# Nanobody substitutions against a bacterial cupin domain

The surface this nanobody covers is a stretch of beta strands and adjoining loops, where histidines and acidic side chains mingle with aromatic rings, valines and prolines. It belongs to a bacterial (S)-ureidoglycine aminohydrolase cupin domain-containing protein.

Target sequence: MANSQESKIIKPTKITKDDAAGMLFERDDVTETTHPDGHETAEVTSMSSSDGKFHSGMYRSTKTRFEISEPYGVDEFMYFLSGSVTLTSKDGSVMTVHAGEAITMPKEWTGTWETDGFEKIWVVHSSDD

Starting nanobody: QVQLVESGGALVQPGGSLRLSCAASGFTFLISITRWYRQAPGKEREWVAYITDRIGTKSYEDSVKGRFTISRDDARNTVYLQMNSLKPEDTAVYYCAKRGIHDPYPEDISWGQGTQVTVSS

Computed backbone of the complex, before any changes:
Amino acid sequence: MANSQESKIIKPTKITKDDAAGMLFERDDVTETTHPDGHETAEVTSMSSSDGKFHSGMYRSTKTRFEISEPYGVDEFMYFLSGSVTLTSKDGSVMTVHAGEAITMPKEWTGTWETDGFEKIWVVHSSDD
Amino acid sequence: QVQLVESGGALVQPGGSLRLSCAASGFTFLISITRWYRQAPGKEREWVAYITDRIGTKSYEDSVKGRFTISRDDARNTVYLQMNSLKPEDTAVYYCAKRGIHDPYPEDISWGQGTQVTVSS
């Protein structure tokens, strides 16, 4: 069978139950990083729009804590599939986000990010030209 | 590893313009943020402007809004800072820095070597 005509069929992209349970991190295009403090992360993009302005995917992190002293830099929707993250804003207010909960992270945010590990589905979008 | 090279710094008169370039090579992040910083003599390094690759979100520190414009050329892996209406207080070494969008960990930031901008009559 010659693959001459079928490469351009447009279809929706699904994160299946198995993907959300961890199978998406088994793809060949996953970016895995061991950071200087020894914590490990994995990132995989599920969908990128044709204009490059909308992306969704999955991300996981092991235990870590760090200061975000400069703006986060992107507005990001996050739905947590496992674990939790504790965010402390610059006025000292504290928010813990658990599995089954979601946040929208504003690009201007600064503060402390602390976790014993988590997995999330994420979405980012730009309204710019 | 990502390597960053800044260029375009020069001596200019007040009111003048410069365009800085931050060229990236080597391994690159899937989706990343590039920031321009500056450090004046005796001052702490401060953030000036940033842009996200592919997404295109831009933001500016208040003192440069309306005068500086950040842009990108993804084909050349290069981010630009167009600086107009330059003032003596813009005198600094300008640095670019790049990190993955989901890896805000400070020690994962890649830095360039810097380029000197001097605004003087």

All structures and binding effects described here come from computation rather than experiment. Each step changes the best design so far and is compared with it. Residues are numbered sequentially along each chain, not by an antibody scheme, and substitutions are always in the binder, whose binding loops are CDR1, CDR2 and CDR3.

## Step 1: R35N and P104V

Together, R35N and P104V are predicted to diminish binding. In CDR1, R35 forms a salt bridge with target E70 and hydrogen-bonds to the backbone of target P71, while P104 in CDR3 rests on target F66 and I68. The variant cannot be placed reliably, and either substitution could be responsible.

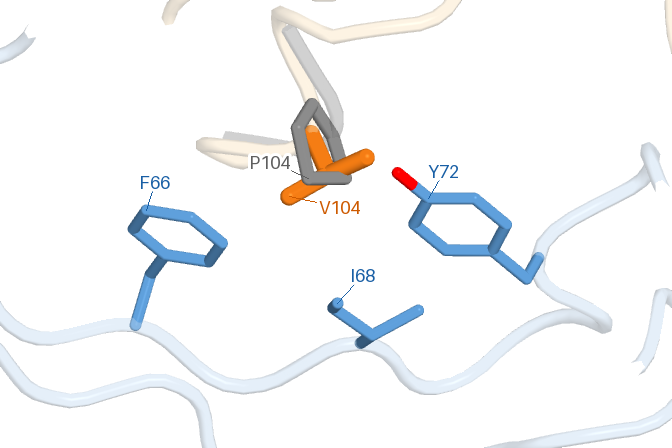
P104V beside target F66, I68 and Y72, with the old side chain gray, the new one orange and target residues blue. The close-ups each come from a single predicted structure, whose polar contacts are dashed; some don't hold up in repeat predictions, and the text doesn't count them.

## Step 2: Y105N

Y105N leaves predicted binding essentially unchanged. The CDR3 tyrosine lies across target P36, D37, H39 and F66, whereas asparagine reaches only F66. The ring's extra contacts apparently bring little net benefit. The starting design stays.

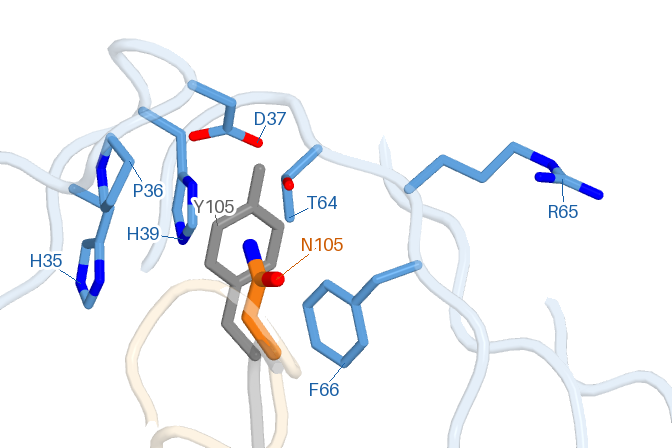
Y105N with target P36, D37, H39 and F66.

## Step 3: I55Q, H102L and P106R

The combination of I55Q, H102L and P106R gives a predicted loss. In CDR2, I55 contacts target H55, V124 and S126. In CDR3, H102 hydrogen-bonds to target E43 and E76 and lies against Y59 and W122, while the binder's P106 only grazes the surface. Leucine cannot make histidine's side-chain hydrogen bonds, a plausible cost, but there is no dependable model of this complex.

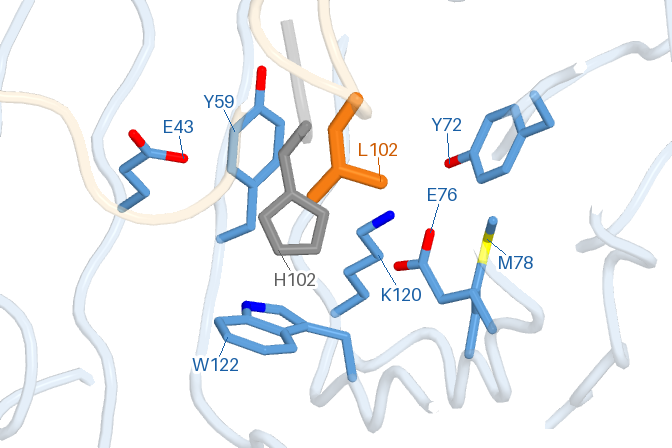
H102L among target E43, Y59, E76 and W122.

## Step 4: I101V

With I101V, predicted binding is about the same. Shortening this CDR3 side chain by one carbon keeps its contact with target V74 and drops the one with V124, which seems dispensable here. Isoleucine is retained.

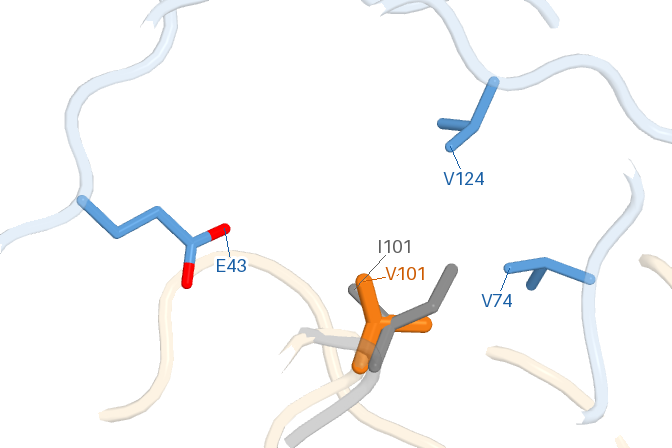
I101V near target V74 and V124.

## Step 5: R99G and D103K

R99G with D103K, both in CDR3, produces a large predicted loss. R99 hydrogen-bonds to the backbone of target Y72. D103 touches target H35, hydrogen-bonds to Y59 and sits near the like-charged E43. Lysine may be too long despite its complementary charge, or glycine may loosen the loop; the variant's placement is too uncertain to tell.

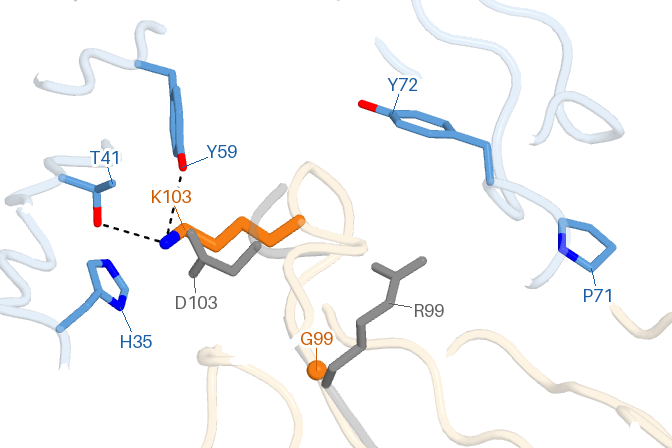
D103K and R99G with target H35, Y59 and Y72.

## Step 6: Y105H

Y105H is predicted to boost binding and is carried forward. Of the tyrosine's target partners, the smaller ring keeps only F66, while binder I55 picks up target H125. Asparagine kept the same local contact without a gain, so the contacts at this position do not explain the difference.

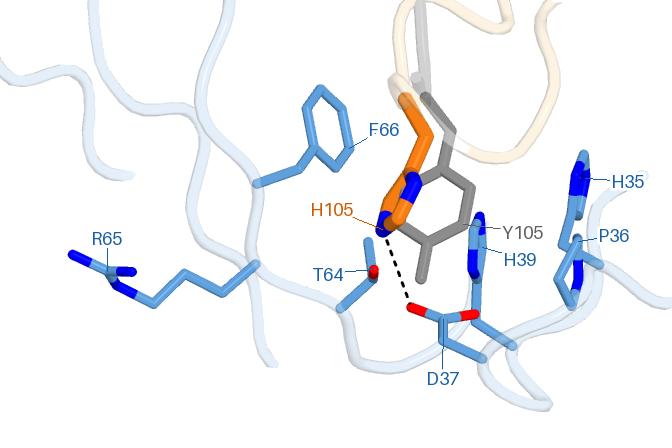
Y105H with target P36, D37, H39 and F66.

## Step 7: I55L and D103N

Adding I55L and D103N improves predicted binding, and both are kept. Leucine extends the CDR2 packing to target K53, and a backbone hydrogen bond to target S126 now comes from binder T57 instead. Asparagine preserves the contacts with target H35 and Y59 while removing a negative charge near E43. Less repulsion and better packing are both plausible contributors.

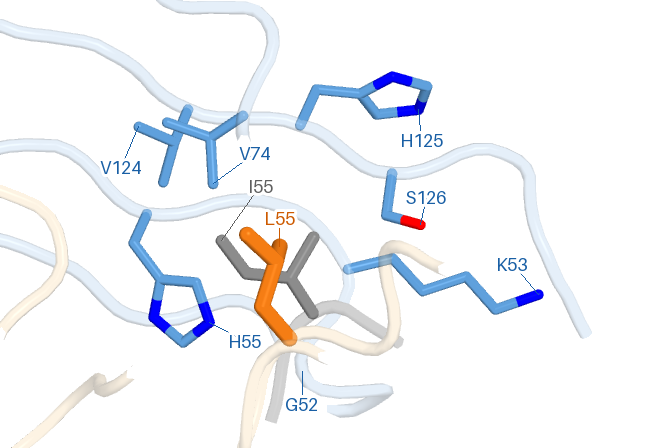
I55L against target K53, H55, V124, H125 and S126.

## Step 8: I31Y and N103M

The I31Y and N103M variant is predicted to bind far more weakly. Beforehand, I31 in CDR1 touches target H55, and N103 hydrogen-bonds to target Y59. Methionine gives up the polar amide and tyrosine adds considerable bulk. Either might disturb the fit, though no trustworthy arrangement of the complex emerges.

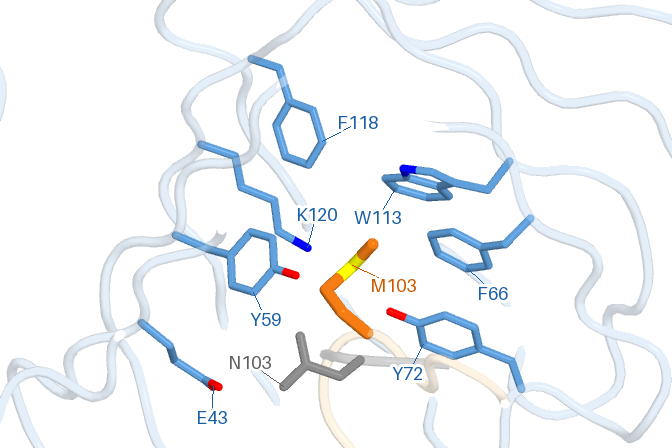
N103M with target E43, Y59, F66 and Y72.

## Step 9: I31L and D108S

I31L and D108S bring a predicted gain, and both join the best design so far. Leucine, branching farther from the backbone, reaches target W122 as well as H55. Serine keeps the CDR3 hydrogen bond to target H35 without a charge, and binder N103 now bonds to that histidine too. These changes may outweigh the contacts lost elsewhere with target G73 and H55.

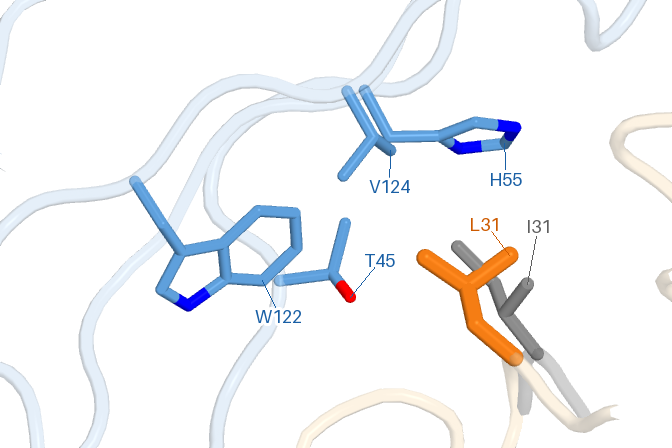
I31L beside target H55 and W122.

## Step 10: R35L and P106Y

Predicted binding is reduced by R35L with P106Y. Leucine cannot replace the arginine's hydrogen bond to the backbone of target P71 and finds no lasting partner. Tyrosine gives up the proline's packing against target F66 and merely brushes E70. Both losses could matter.

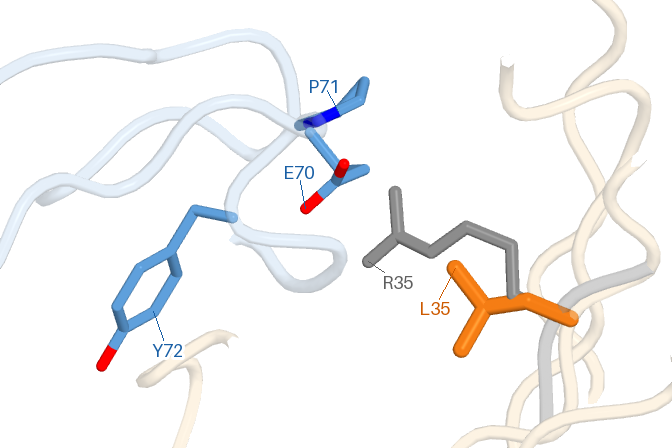
R35L near target E70, P71 and Y72.

## Step 11: R99P

On its own, R99P causes a large predicted loss. Proline cannot supply the hydrogen bond to target Y72, and it also restricts the backbone at the base of CDR3. A distorted loop is a reasonable guess, with no reliable structure to check it against.

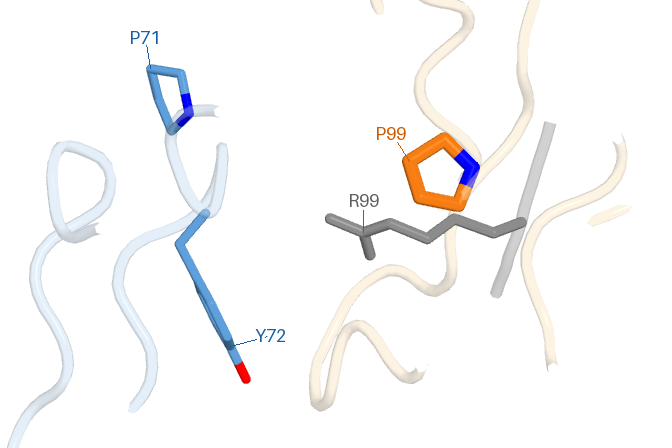
R99P with target P71 and Y72.

## Step 12: Y50F and E107D

Y50F and E107D are predicted to diminish binding. Phenylalanine in CDR2 still lies on target P71 and G73, and aspartate in CDR3 still meets target P36. Binder N103 loses its hydrogen bond to target H35, but the contacts offer no clear explanation.

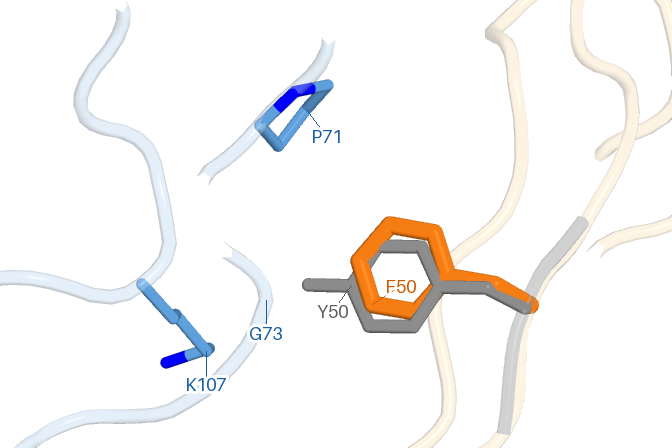
Y50F beside target P71, G73 and K107.

## Step 13: N103H

With N103H, the nanobody is predicted to bind more weakly. Asparagine's hydrogen bonds, at this point to target H35 and H39, give way to bonds with E43 and Y59 and broader packing that includes T41. More contact need not help: the larger ring may fit this polar site less comfortably.

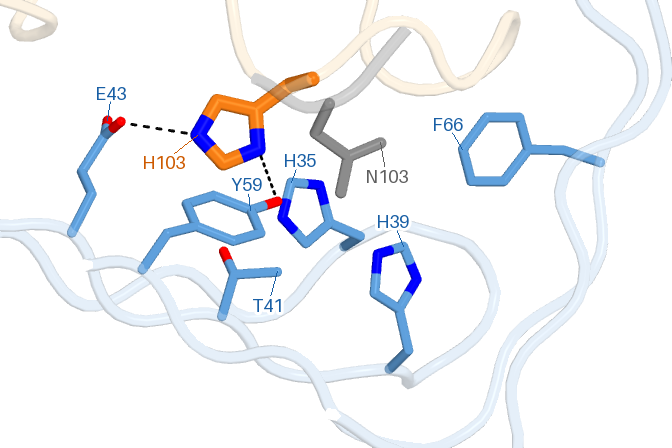
N103H among target H35, H39, T41, E43 and Y59.

## Step 14: R99F

R99F results in a predicted loss. Phenylalanine drops the hydrogen bond to target Y72 and makes no stable contact of its own. Hydrogen bonds from binder Y37 to target E70 and from binder H105 to target D37 also disappear, suggesting that the hydrophobic ring unsettles the wider interface.

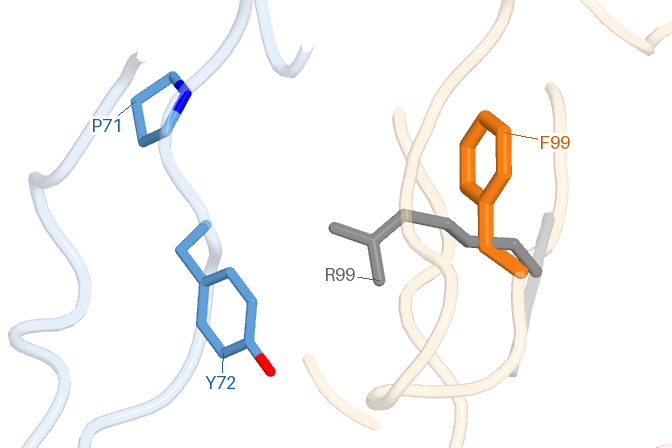
R99F near target P71 and Y72.

## Step 15: L30I and S108H

Pairing L30I with S108H sharply reduces predicted binding. In CDR1, isoleucine loses the leucine's contact with target T45. The new histidine leans on target H35, but the hydrogen bonds that residue had with binder S108 and N103 are gone. Either site, or both, could account for the drop.

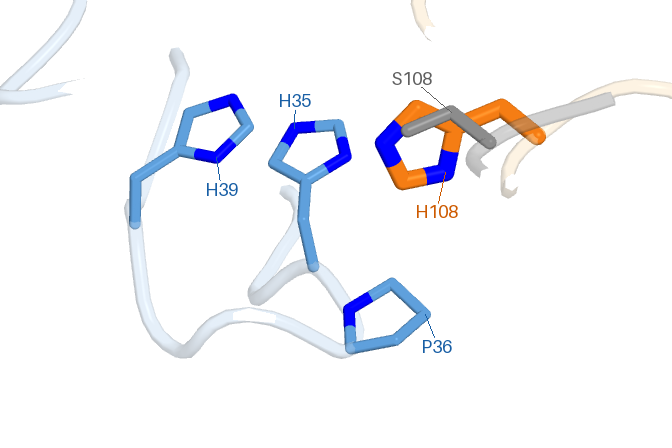
S108H with target H35, P36 and H39.

## Step 16: H105S

H105S makes little difference to predicted binding, so histidine stays. Serine still touches target F66 but gives up the histidine's current hydrogen bond to target D37 and packing against H39. As in step 2, reaching those residues appears optional.

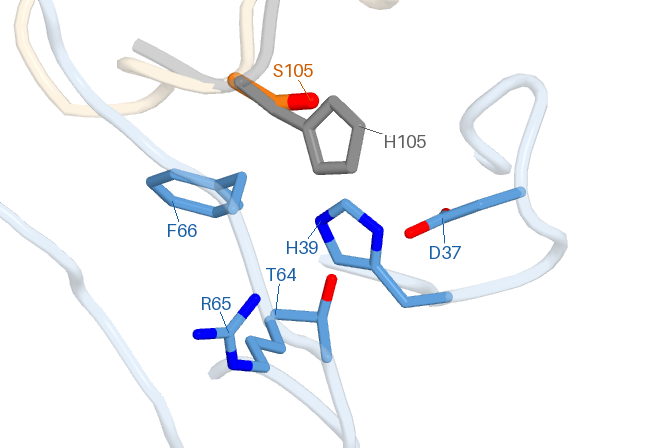
H105S beside target D37, H39 and F66.

## Step 17: F29N and L55Q

F29N and L55Q together give a predicted loss. In CDR1, phenylalanine covers target T31 and E43, while asparagine has no consistent partner. Glutamine contacts target H55 and S126 but loses the leucine's packing against K53, V124 and H125. Both substitutions trade nonpolar surface for an amide, which probably costs useful packing.

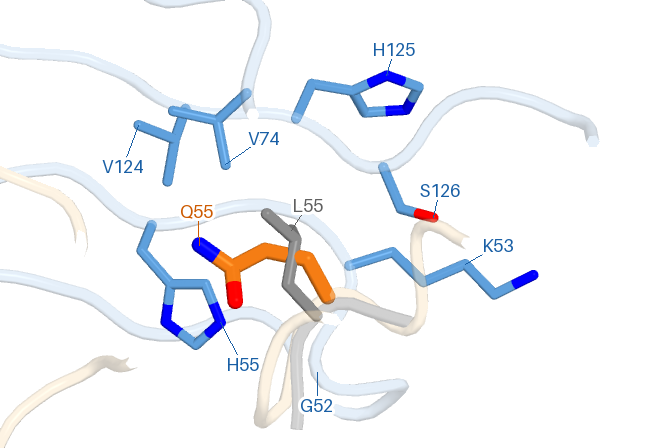
L55Q with target K53, H55, V124, H125 and S126.

## Step 18: T52V, D53S and R99H

The design with T52V, D53S and R99H is predicted to bind more tightly, and all three are kept. In CDR2, valine meets target V74 as threonine did, perhaps as a better hydrophobic match, while binder position 53 makes no persistent contact before or after. H99 gives up the hydrogen bond to target Y72, but binder I33 now touches target G73 and binder Y50 hydrogen-bonds to that glycine's backbone. No single substitution can be credited.

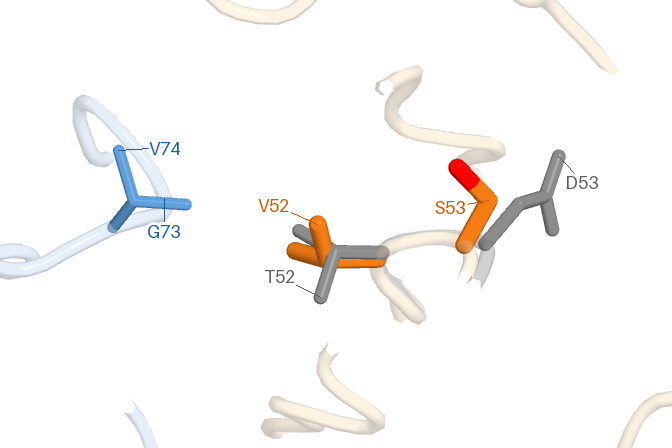
T52V and D53S with target G73 and V74.

## The best design overall

The top-ranked variant carries I31L, T52V, D53S, I55L, R99H, D103N, Y105H and D108S. It shows a large predicted gain over the start, and its interface is modelled with confidence.

Final sequence: QVQLVESGGALVQPGGSLRLSCAASGFTFLLSITRWYRQAPGKEREWVAYIVSRLGTKSYEDSVKGRFTISRDDARNTVYLQMNSLKPEDTAVYYCAKHGIHNPHPESISWGQGTQVTVSS

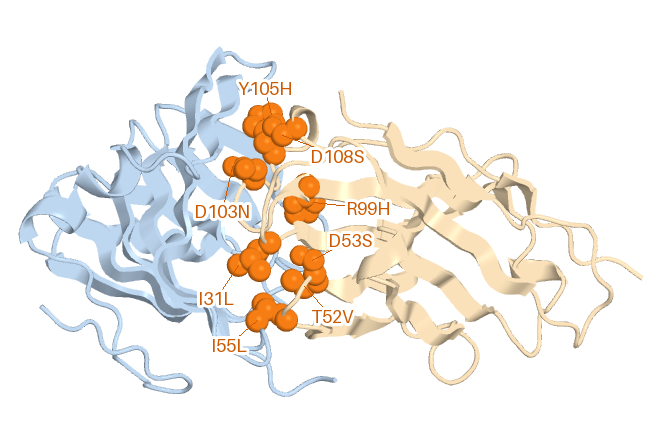
The whole final complex, with the target pale blue, the binder pale orange and side chains that differ from the start as orange spheres.

## What this target wants from a binder

The predictions favor nonpolar side chains in CDR1 and CDR2: leucine at 31 against target H55 and W122, leucine at 55 along target V124 to S126, and valine at 52 on target V74. They also favor keeping binder F29 and L30, along with R35 and Y50 by the target loop from E70 to G73. These preferences all come from combined substitutions, so each is tentative.

In CDR3, the models favor compact, neutral hydrogen-bonding residues at 103 and 108, beside target H35. The best design keeps H102 against target Y59, E76 and W122, and prolines at 104 and 106 on target F66. Binder position 105 is more permissive: histidine is preferred to tyrosine, yet serine does about as well as histidine.

The predictions argue against proline or phenylalanine at binder position 99 and histidine at 103. With less certainty, they also discourage long side chains at 103, bulky rings at 31 or 108, and polar amides at 29 or 55.